# Mutating a minibinder against a pirin domain protein

The target, a pirin domain protein from Pseudomonadota: MKARTVKTRIPGMPASDGAGVMLRRSIGSPALKNLDPFLMLDHFSSNDPDDYVAGFPDHPHRGFITFTYMLDGHMEHKDSMGNQGDLKSGGAQWMKAASGVIHSEMPRQTEGLMRGFQLWINLPAREKMTDPAYQEYGPGAFPEVHSAGTRVKVLMGEHGDARAPIEDPITQVHYLDVNLEPGAGFEHALPVGHNAFVYVYEGSVDIQGTALEQHQLAVLEHGDGVALKAGDHGARLVLVAGQPIGEPIVQYGPFVMNHREEIEQAFQDYQSGRLVRSKARMSGHA

The starting minibinder, 86 residues long: RRKIYLILAFDDFGMYPFEADEDVEDDTDDELFDLAKEYFKDYMGDDFDDFFFESDDELDEIFDGFEVKRTKFDGDRIISLRPKKQ

Structure prediction before any mutation:
């Protein structure tokens, strides 16, 4: 196995989004606008409710998938497809906005630790105007692989024989939450052509001679897989990889398409109340 | 090492974070908006003039409805330029 080296390191940049939610944005910042197929990675982590209680009131999306993973806390999702769900510690939500969704993500707690990630995964052109889709799973649904000094939760794709319940044949994403005891090693095989990154949210790791500290993201060179070792205080990280789409990316806020005209159309559709096209399957529960 | 971050947050057009020099903490609101416009134009590149903002005047008109909010996050200083609550 040719272990991947670090191509570049970037910070999780402190920021505020939604109605005032404090977070760190790595992918989707000036340091790294995107990493095909990934458009954005936000890490929210605070035990101060002033940093998260505002939430994300109703807002639109078109052209991509959002993947929300909760490490700690409780968020409620509501959307224009009629879905309503509760995303609690250890759970995750996959939402293909595609042709258009309007949704909210609101905390259902007023105190305590709220910690998690939102990942944006692009869609190829042929999928961007298809019907929206939604998958949500509680913490017990995701397989965990245990070995000496390591614990790996498989959120998307696979690790060894373990496979996540979420189906995503379009992007071929691997998304792992990795916990390492001090000095423990971790390895994961990847398709050689997948773009991949590691983001450390606790502790530190060494990736083939390059240190990666808390709140840093490493873009990996291509190779057969990832091999890394936790520092003296252990580590918690996410490892994410996906098949590049190789198509033009034009992004304006919550709209990600291939060409400017499509962004203009998305904006017009939103302003005129036509963004949500697939309302016929809504349950009638708001 | 502390950093200062200048955040340009639109309601419907996304949030754009920038790392700023430490001396911006003393800037006036007008100076902060001018700097955010400069950073945003650099970030957008060719798309700025050909997309939703045909001129600096359009962005200045949008900024008339914005406010400056200063806060801290994990020891860093955050200066957010965002729509006034209405």
């Amino acid at each position: 196995m040719k272990a991947r080296t670090v191509k570049t390191r970037i910070p999780g940049m402190p920021a505020s989004d939604g109605a005032g939610v404090m977070l760190r944005r790595s992918i989707g910042s000036p340091a790294l606008k995107n990493l095909d197929p990934f458009l954005m990675l936000d890490h929210f982590s605070s035990n101060d409710p002033d940093d998260y209680v505002a939430g994300f009131p109703d807002h639109p999306h078109r052209g991509f998938i959002t993947f929300t993973y909760m490490l700690d806390g409780h968020m409620e999702h509501k959307d224009s497809m009629g879905n309503q769900g509760d995303l609690k510690s250890g759970g995750a939500q996959w939402m293909k906005a595609a042709s258009g969704v309007i949704h909210s993500e609101m905390p259902r707690q007023t105190e305590g630790l709220m910690r998690g990630f939102q990942l944006w995964i692009n869609l190829p052109a042929r999928e961007k105007m298809t019907d929206p889709a939604y998958q949500e799973y509680g913490p017990g649904a995701f397989p965990e692989v245990h070995s000496a000094g390591t614990r790996v939760k498989v959120l998307m794709g696979e690790h060894g024989d373990a496979r996540a319940p979420i189906e995503d044949p379009i992007t071929q994403v691997h998304y792992l939450d990795v916990n390492l005891e001090p000095g423990a090693g971790f390895e994961h095989a990847l398709p050689v052509g997948h773009n991949a990154f590691v983001y450390v949210y606790e502790g530190s790791v060494d990736i083939q001679g390059t240190a990666l500290e808390q709140h840093q993201l490493a873009v990996l060179e291509h190779g057969d897989g990832v091999a890394l070792k936790a520092g003296d205080h252990g580590a918690r990280l996410v490892l994410v990889a996906g098949q590049p789409i190789g198509e033009p990316i034009v992004q304006y806020g919550p709209f990600v398409m291939n060409h400017r005209e499509e962004i203009e159309q998305a904006f017009q559709d939103y302003q005129s109340g036509r963004l949500v096209r697939s309302k016929a399957r809504m349950s009638g529960h708001a | 090492r502390r950093k200062i971050y200048l955040i340009l947050a639109f309601d419907d057009f996304g949030m754009y974070p920038f790392e700023a020099d430490e001396d911006v903490e003393d800037d006036t609101d007008d100076e902060l908006f001018d700097l955010a416009k400069e950073y945003f134009k650099d970030y957008m590149g060719d798309d700025f003039d050909d997309f939703f903002f045909e001129s600096d005047d359009e962005l200045d008109e949008i900024f008339d409805g914005f406010e400056v909010k200063r806060t801290k996050f994990d020891g860093d200083r955050i200066i957010s330029l965002r729509p006034k609550k209405q």

At the outset, the binder's strands lie against target residues Met13 to Asp17 and Met22 to Arg25. Its helices reach the target's Pro30 and Lys33 and a patch around Tyr252 and Arg260. Every structure and binding effect described here is computed, not measured.

Each variant makes one mutation in the binder and is compared with the current lead, initially the starting design.

## 1. Phe13→Tyr

Q: Is Phe13→Tyr likely to strengthen binding?

A: No, it is predicted to be neutral. In the binder's second strand, either ring rests against target Tyr252 and Phe267. A backbone hydrogen bond to target Gly253 disappears at no apparent net cost, and the lead is unchanged.

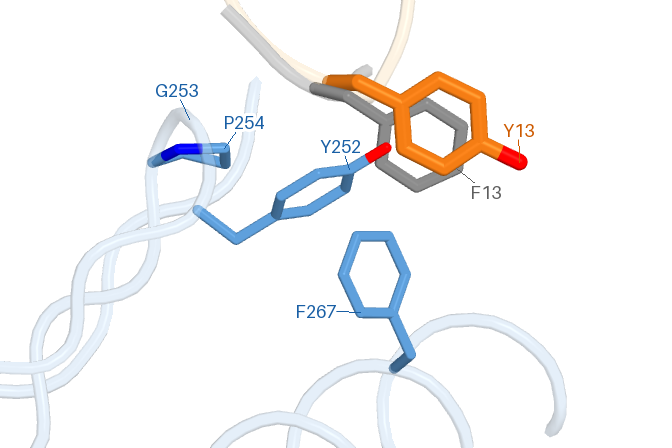
Phe13→Tyr, with the old side chain gray, the new one orange, and target Tyr252, Gly253, Pro254 and Phe267 blue. Here and below, any dashes link polar atoms that lie close in one sampled model; the description keeps to bonds found in a majority of the models.

## 2. Asp50→Glu

Q: If I introduce Asp50→Glu, does predicted binding go down?

A: No, it holds steady. Both acids form a salt bridge from the binder's second helix to target Arg260, whose flexible side chain presumably accommodates the extra length. Asp50 stays.

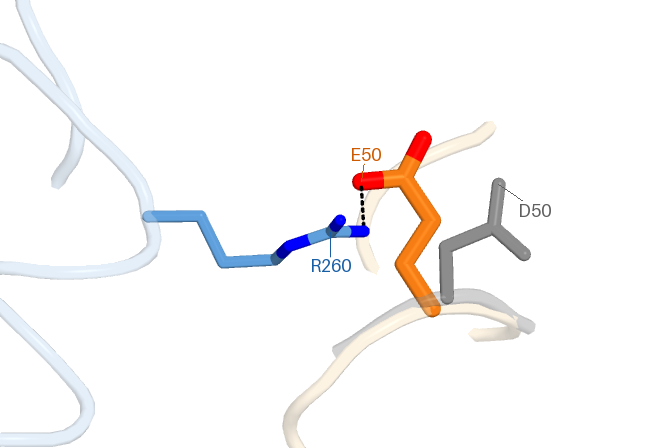
Asp50→Glu beside target Arg260.

## 3. Tyr5→Ser

Q: Does Tyr5→Ser improve, impair or maintain modelled binding?

A: It likely maintains it. Tyr5, in the binder's first strand, lies against target Met13 and Pro14. Serine trades that packing for a hydrogen bond to the backbone of Pro14, apparently an even exchange. Tyr5 stays.

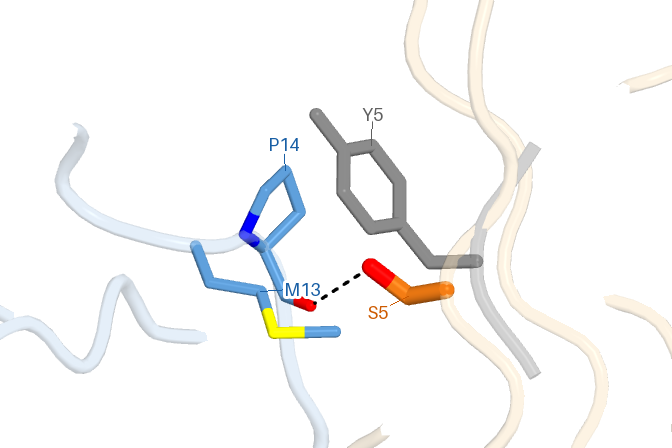
Tyr5→Ser beside target Met13 and Pro14.

## 4. Gly14→Arg

Q: Is Gly14→Arg likely to strengthen binding?

A: No, the prediction is neutral. Gly14, in the binder's second strand, only grazes target Gly253. Arginine hydrogen-bonds to target Tyr252 and packs against it and Phe267, but binder Phe13 loses contact with both rings. Gain and loss may cancel, and the mutation is not kept.

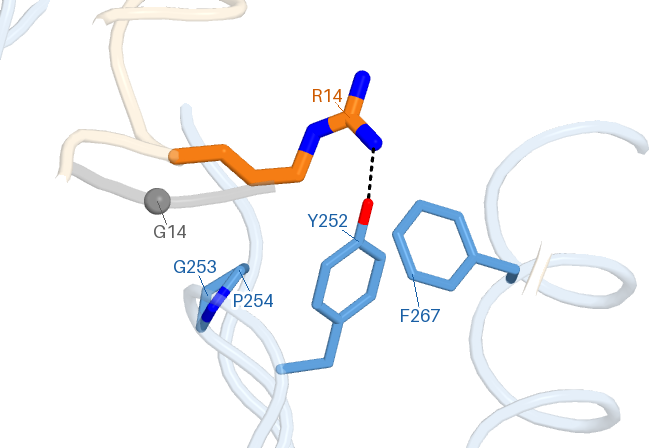
Gly14→Arg with target Tyr252, Gly253, Pro254 and Phe267.

## 5. Glu19→Asp

Q: If I introduce Glu19→Asp, does predicted binding go down?

A: Yes, it drops sharply, so Glu19 stays. Either acid at this second-strand position merely brushes target Met13. Elsewhere, binder Met15 loses target Asp17 and binder Ile78 loses target Met22, while other contacts form. These shifts do not clearly explain so large a drop. Aspartate generally suits strands poorly, which could matter to the binder's own fold.

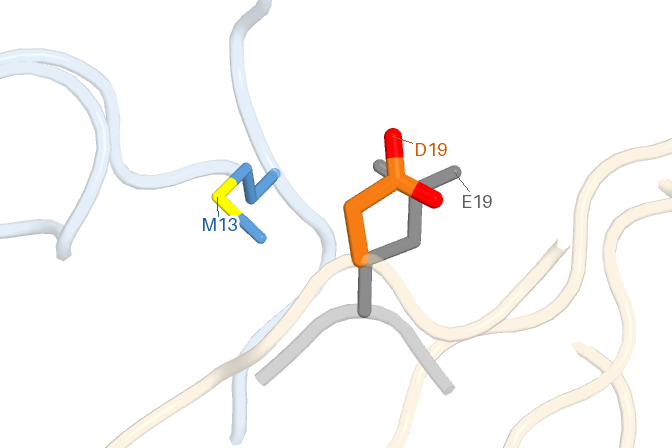
Glu19→Asp near target Met13.

## 6. Phe13→Gly

Q: Does Phe13→Gly improve, impair or maintain modelled binding?

A: It likely improves it, and this variant becomes the current lead. Glycine gives up the packing against target Tyr252 and Phe267 and the backbone hydrogen bond to Gly253, and only skims target Asp17. Binder Asp12 now meets target Pro254.

The contacts alone do not account for the gain. Since tyrosine here is neutral, removing the ring or freeing the backbone may let the neighboring residues settle better.

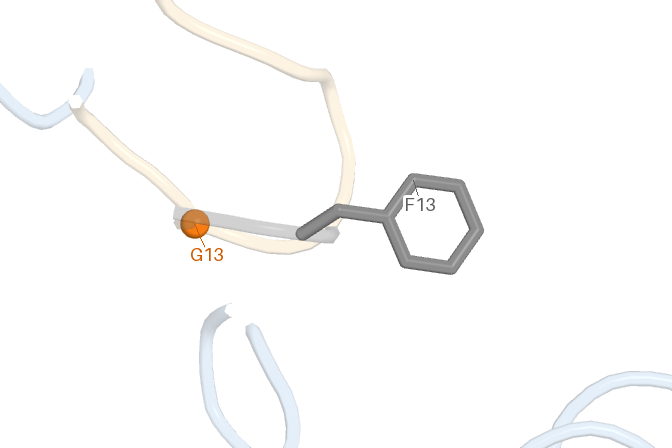
Phe13→Gly, with the old binder laid onto the new pose and no target residue close enough to draw.

## 7. Gly14→Ile

Q: Is Gly14→Ile likely to strengthen binding?

A: No, it is predicted to weaken it, and Gly14 stays. Where glycine hardly reaches target Gly253 and Pro254, isoleucine presses against both and against Tyr252. However, binder Tyr16 loses its hydrogen bond to the backbone of Gly253, and binder Phe53 leaves Tyr252. Arginine is tolerated here in the starting design, so the trouble may be branching close to the backbone more than size.

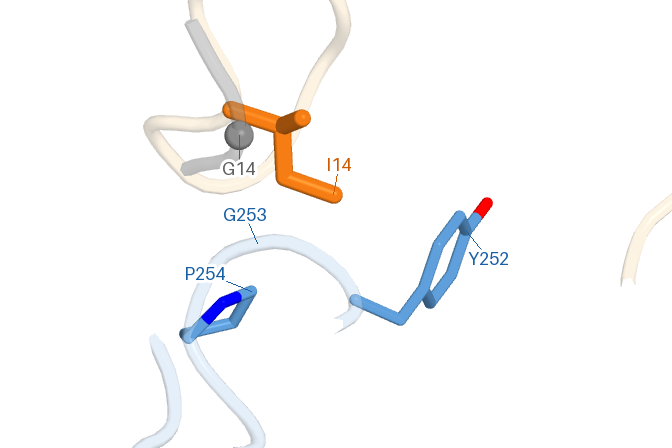
Gly14→Ile with target Tyr252, Gly253 and Pro254.

## 8. Tyr5→Glu

Q: If I introduce Tyr5→Glu, does predicted binding go down?

A: Yes, it drops, and the lead keeps Tyr5. Glutamate retains contact with target Pro14 but loses Met13. Serine also loses Met13, without penalty, so the likelier cause is placing a charge beside this nonpolar patch.

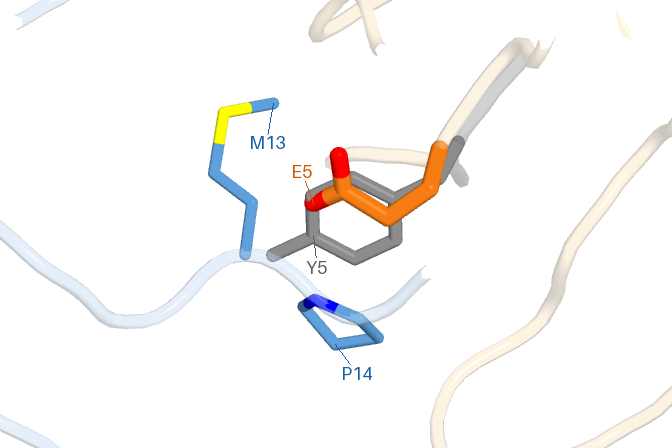
Tyr5→Glu beside target Met13 and Pro14.

## 9. Phe53→Glu

Q: Does Phe53→Glu improve, impair or maintain modelled binding?

A: It likely maintains it. In the current lead, Phe53 reaches from a binder loop to target Tyr252, whereas glutamate makes no lasting contact with the target. That ring contact seems dispensable, though the lead stays as it is.

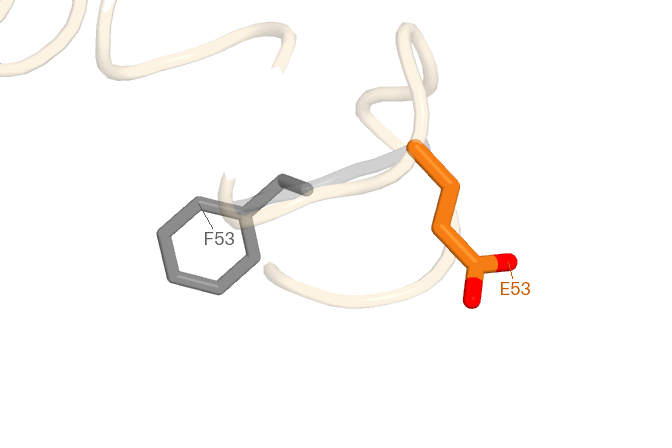
Phe53→Glu, with the old binder laid onto the new pose and no target residue close enough to draw.

## 10. Phe51→Tyr

Q: Is Phe51→Tyr likely to strengthen binding?

A: No, it is expected to be neutral. In the current lead, this second-helix ring leans on target Arg260. Tyrosine keeps that contact and adds target Val250, while binder Phe73 loses target Pro14 and Arg24, perhaps offsetting the addition. Phe51 stays.

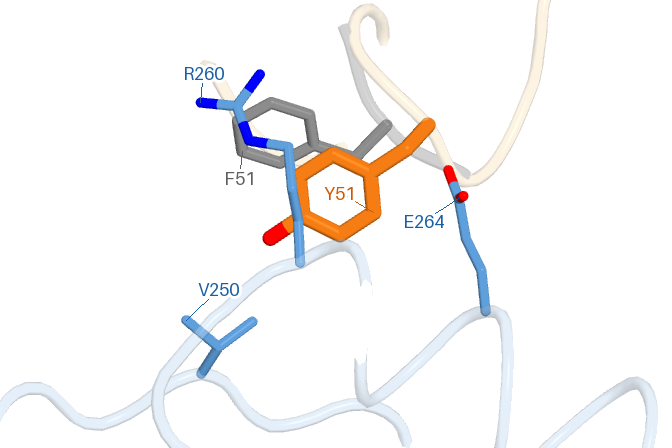
Phe51→Tyr with target Val250, Arg260 and Glu264.

## 11. Pro17→Tyr

Q: If I introduce Pro17→Tyr, does predicted binding go down?

A: Yes, it falls steeply, and Pro17 stays. This proline, in the binder's second strand, sits against target Met13. The variant cannot be placed reliably on the target, so its contacts are unknown. One plausible reading is that a large ring does not fit here.

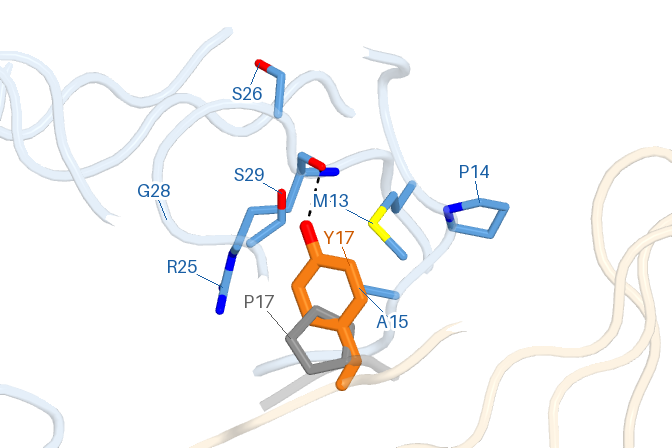
Pro17→Tyr with target residues including Met13, Ala15, Arg25 and Ser29.

## 12. Ile7→Ser

Q: Does Ile7→Ser improve, impair or maintain modelled binding?

A: It likely improves it, and Ser7 joins Gly13 in the current lead. Ile7, in the binder's first strand, touches target Ala15. Serine instead lies against target Ser16 and hydrogen-bonds to its backbone, which isoleucine's side chain cannot do.

Binder Pro17 gains target Arg25 and Ser29, and binder Tyr43 also gains Ser29, though some contacts lapse, including that of binder Met15's packing with Arg25. A small polar side chain may suit this stretch of target backbone and let the binder sit closer.

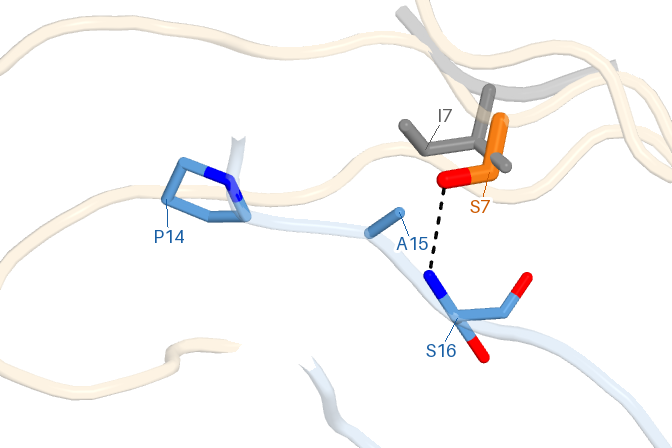
Ile7→Ser with target Pro14, Ala15 and Ser16.

## 13. Pro17→Val

Q: Is Pro17→Val likely to strengthen binding?

A: No, the computed effect is neutral. Valine keeps proline's contacts with target Met13, Arg25 and Ser29 and adds Ala15. Taken with the tyrosine variant, this suggests the position needs a compact side chain, not necessarily proline. The lead is unchanged.

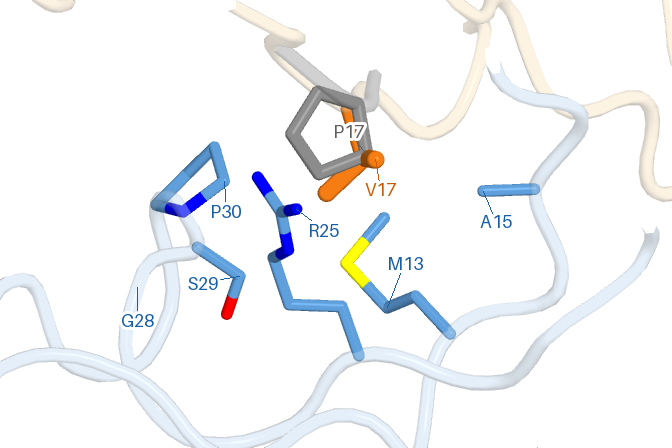
Pro17→Val with target residues including Met13, Ala15, Arg25 and Ser29.

## 14. Met15→Leu

Q: If I introduce Met15→Leu, does predicted binding go down?

A: No, it stays level. Met15, in the binder's second strand, lies along target Ala15, Ser16 and Asp17, while leucine meets Asp17, Leu23 and Arg25. Both are hydrophobic and keep the backbone hydrogen bond to target Arg25, which may explain the tolerance. Met15 stays.

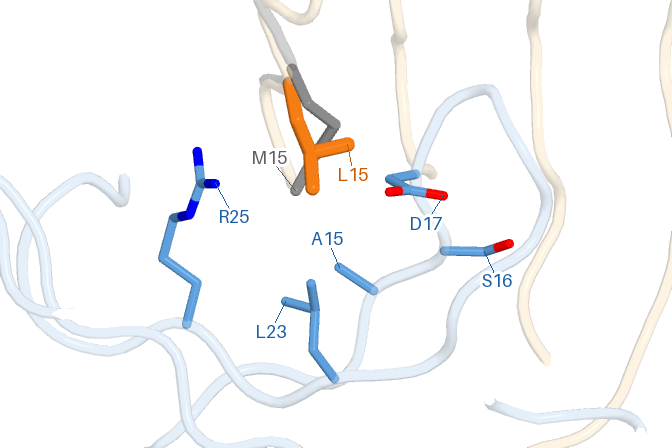
Met15→Leu with target Ala15, Ser16, Asp17, Leu23 and Arg25.

## 15. Glu19→Gln

Q: Does Glu19→Gln improve, impair or maintain modelled binding?

A: It likely maintains it, and Glu19 stays. Like glutamate, glutamine makes only glancing contact with target Met13. It keeps the length and drops the charge, the reverse of aspartate. Length or strand preference therefore seems to matter more than charge, although the two variants come from different leads.

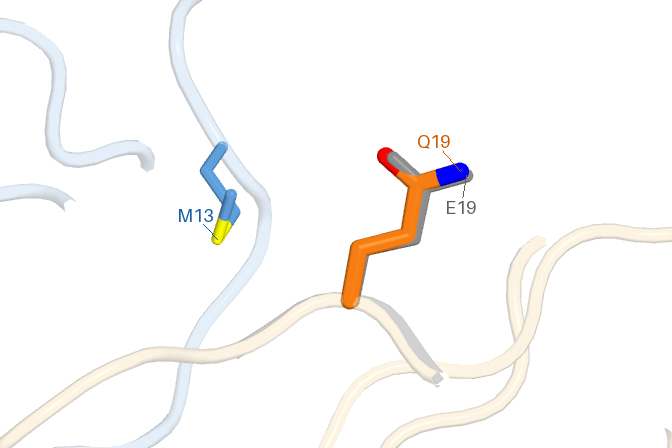
Glu19→Gln near target Met13.

## 16. Gly14→Ser

Q: Is Gly14→Ser likely to strengthen binding?

A: No, it is predicted to make little difference. Serine turns glycine's faint contact with target Gly253 and Pro254 into packing against Gly253. Binder Asp76 gains a salt bridge to target Arg24, while binder Arg82 loses its hydrogen bond to target Ala19. Like arginine, serine has no branch next to the backbone, which may be why it fits. Gly14 stays.

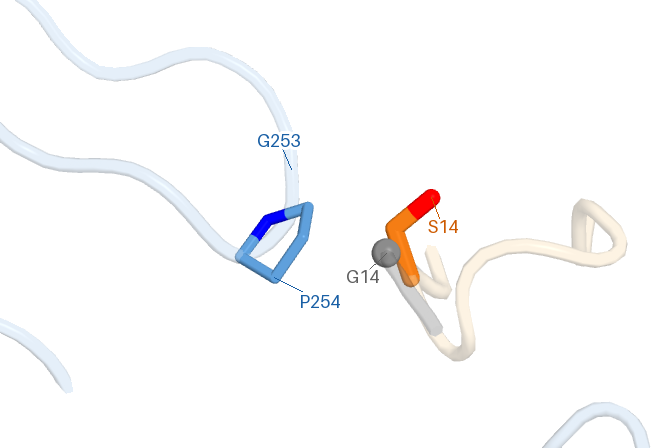
Gly14→Ser beside target Gly253 and Pro254.

## 17. Asp50→Ala

Q: If I introduce Asp50→Ala, does predicted binding go down?

A: No, it holds steady. In the current lead, Asp50 touches target Arg260 without forming a salt bridge, and alanine does likewise. With glutamate also neutral, neither charge nor exact length seems important here. The lead is unchanged.

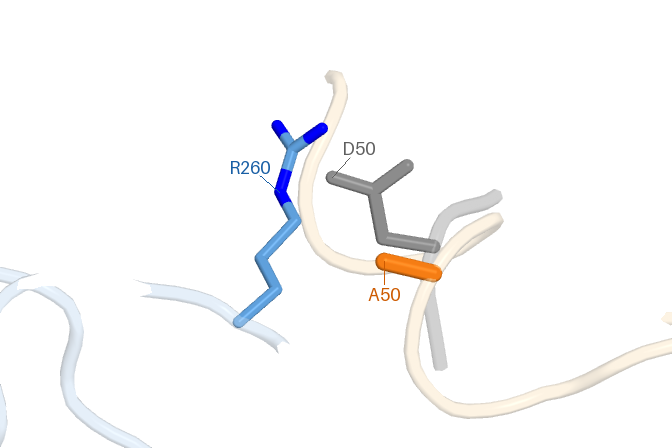
Asp50→Ala beside target Arg260.

## The final design

The best design carries Ile7→Ser/Phe13→Gly: RRKIYLSLAFDDGGMYPFEADEDVEDDTDDELFDLAKEYFKDYMGDDFDDFFFESDDELDEIFDGFEVKRTKFDGDRIISLRPKKQ

It is predicted to bind far better than the starting design, and its interface is modelled with confidence.

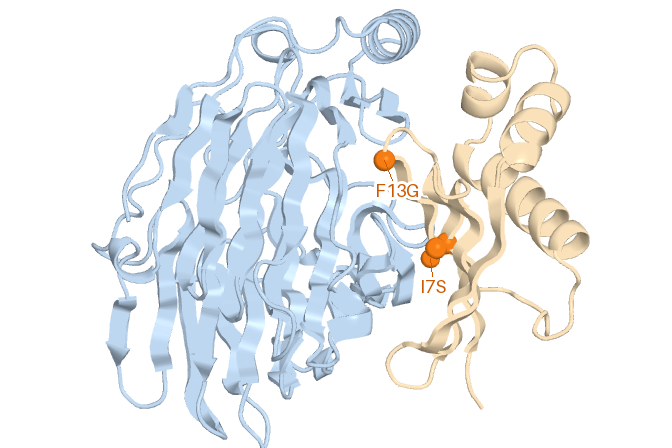
The whole final complex, with the target pale blue, the binder pale orange and Ile7→Ser/Phe13→Gly marked by orange spheres.

## What this target wants from a binder

The predictions favor small residues at two places in the binder's strands: serine at 7, where it can hydrogen-bond to the backbone of target Ser16, and glycine in place of an aromatic ring at 13. They accept glycine, serine or arginine at 14, hydrophobic methionine or leucine at 15, compact proline or valine at 17, and glutamate or glutamine at 19. Position 5 takes tyrosine or serine, while 50, 51 and 53 tolerate the mutations tried.

The rest of the modelled interface relies largely on residues that no variant alters, so their individual importance is untested. Binder Phe18 and Tyr43 cover target Pro30, and binder Met44 and Phe52 join Phe51 around target Tyr252. Binder Phe73 lies along target Met22 to Arg24, and binder Ile78 against target Pro14 and Ala15. Alongside this mostly hydrophobic packing, binder Asp74 forms a salt bridge with target Arg24, and binder Tyr16 and Arg82 hydrogen-bond to the target backbone at Gly253 and Ala19, respectively.

The predictions argue most strongly against a large ring at binder position 17 and aspartate at 19, and also against isoleucine at 14 and an acid at 5. Overall, they favor a close fit of the strands against the target over added side-chain bulk.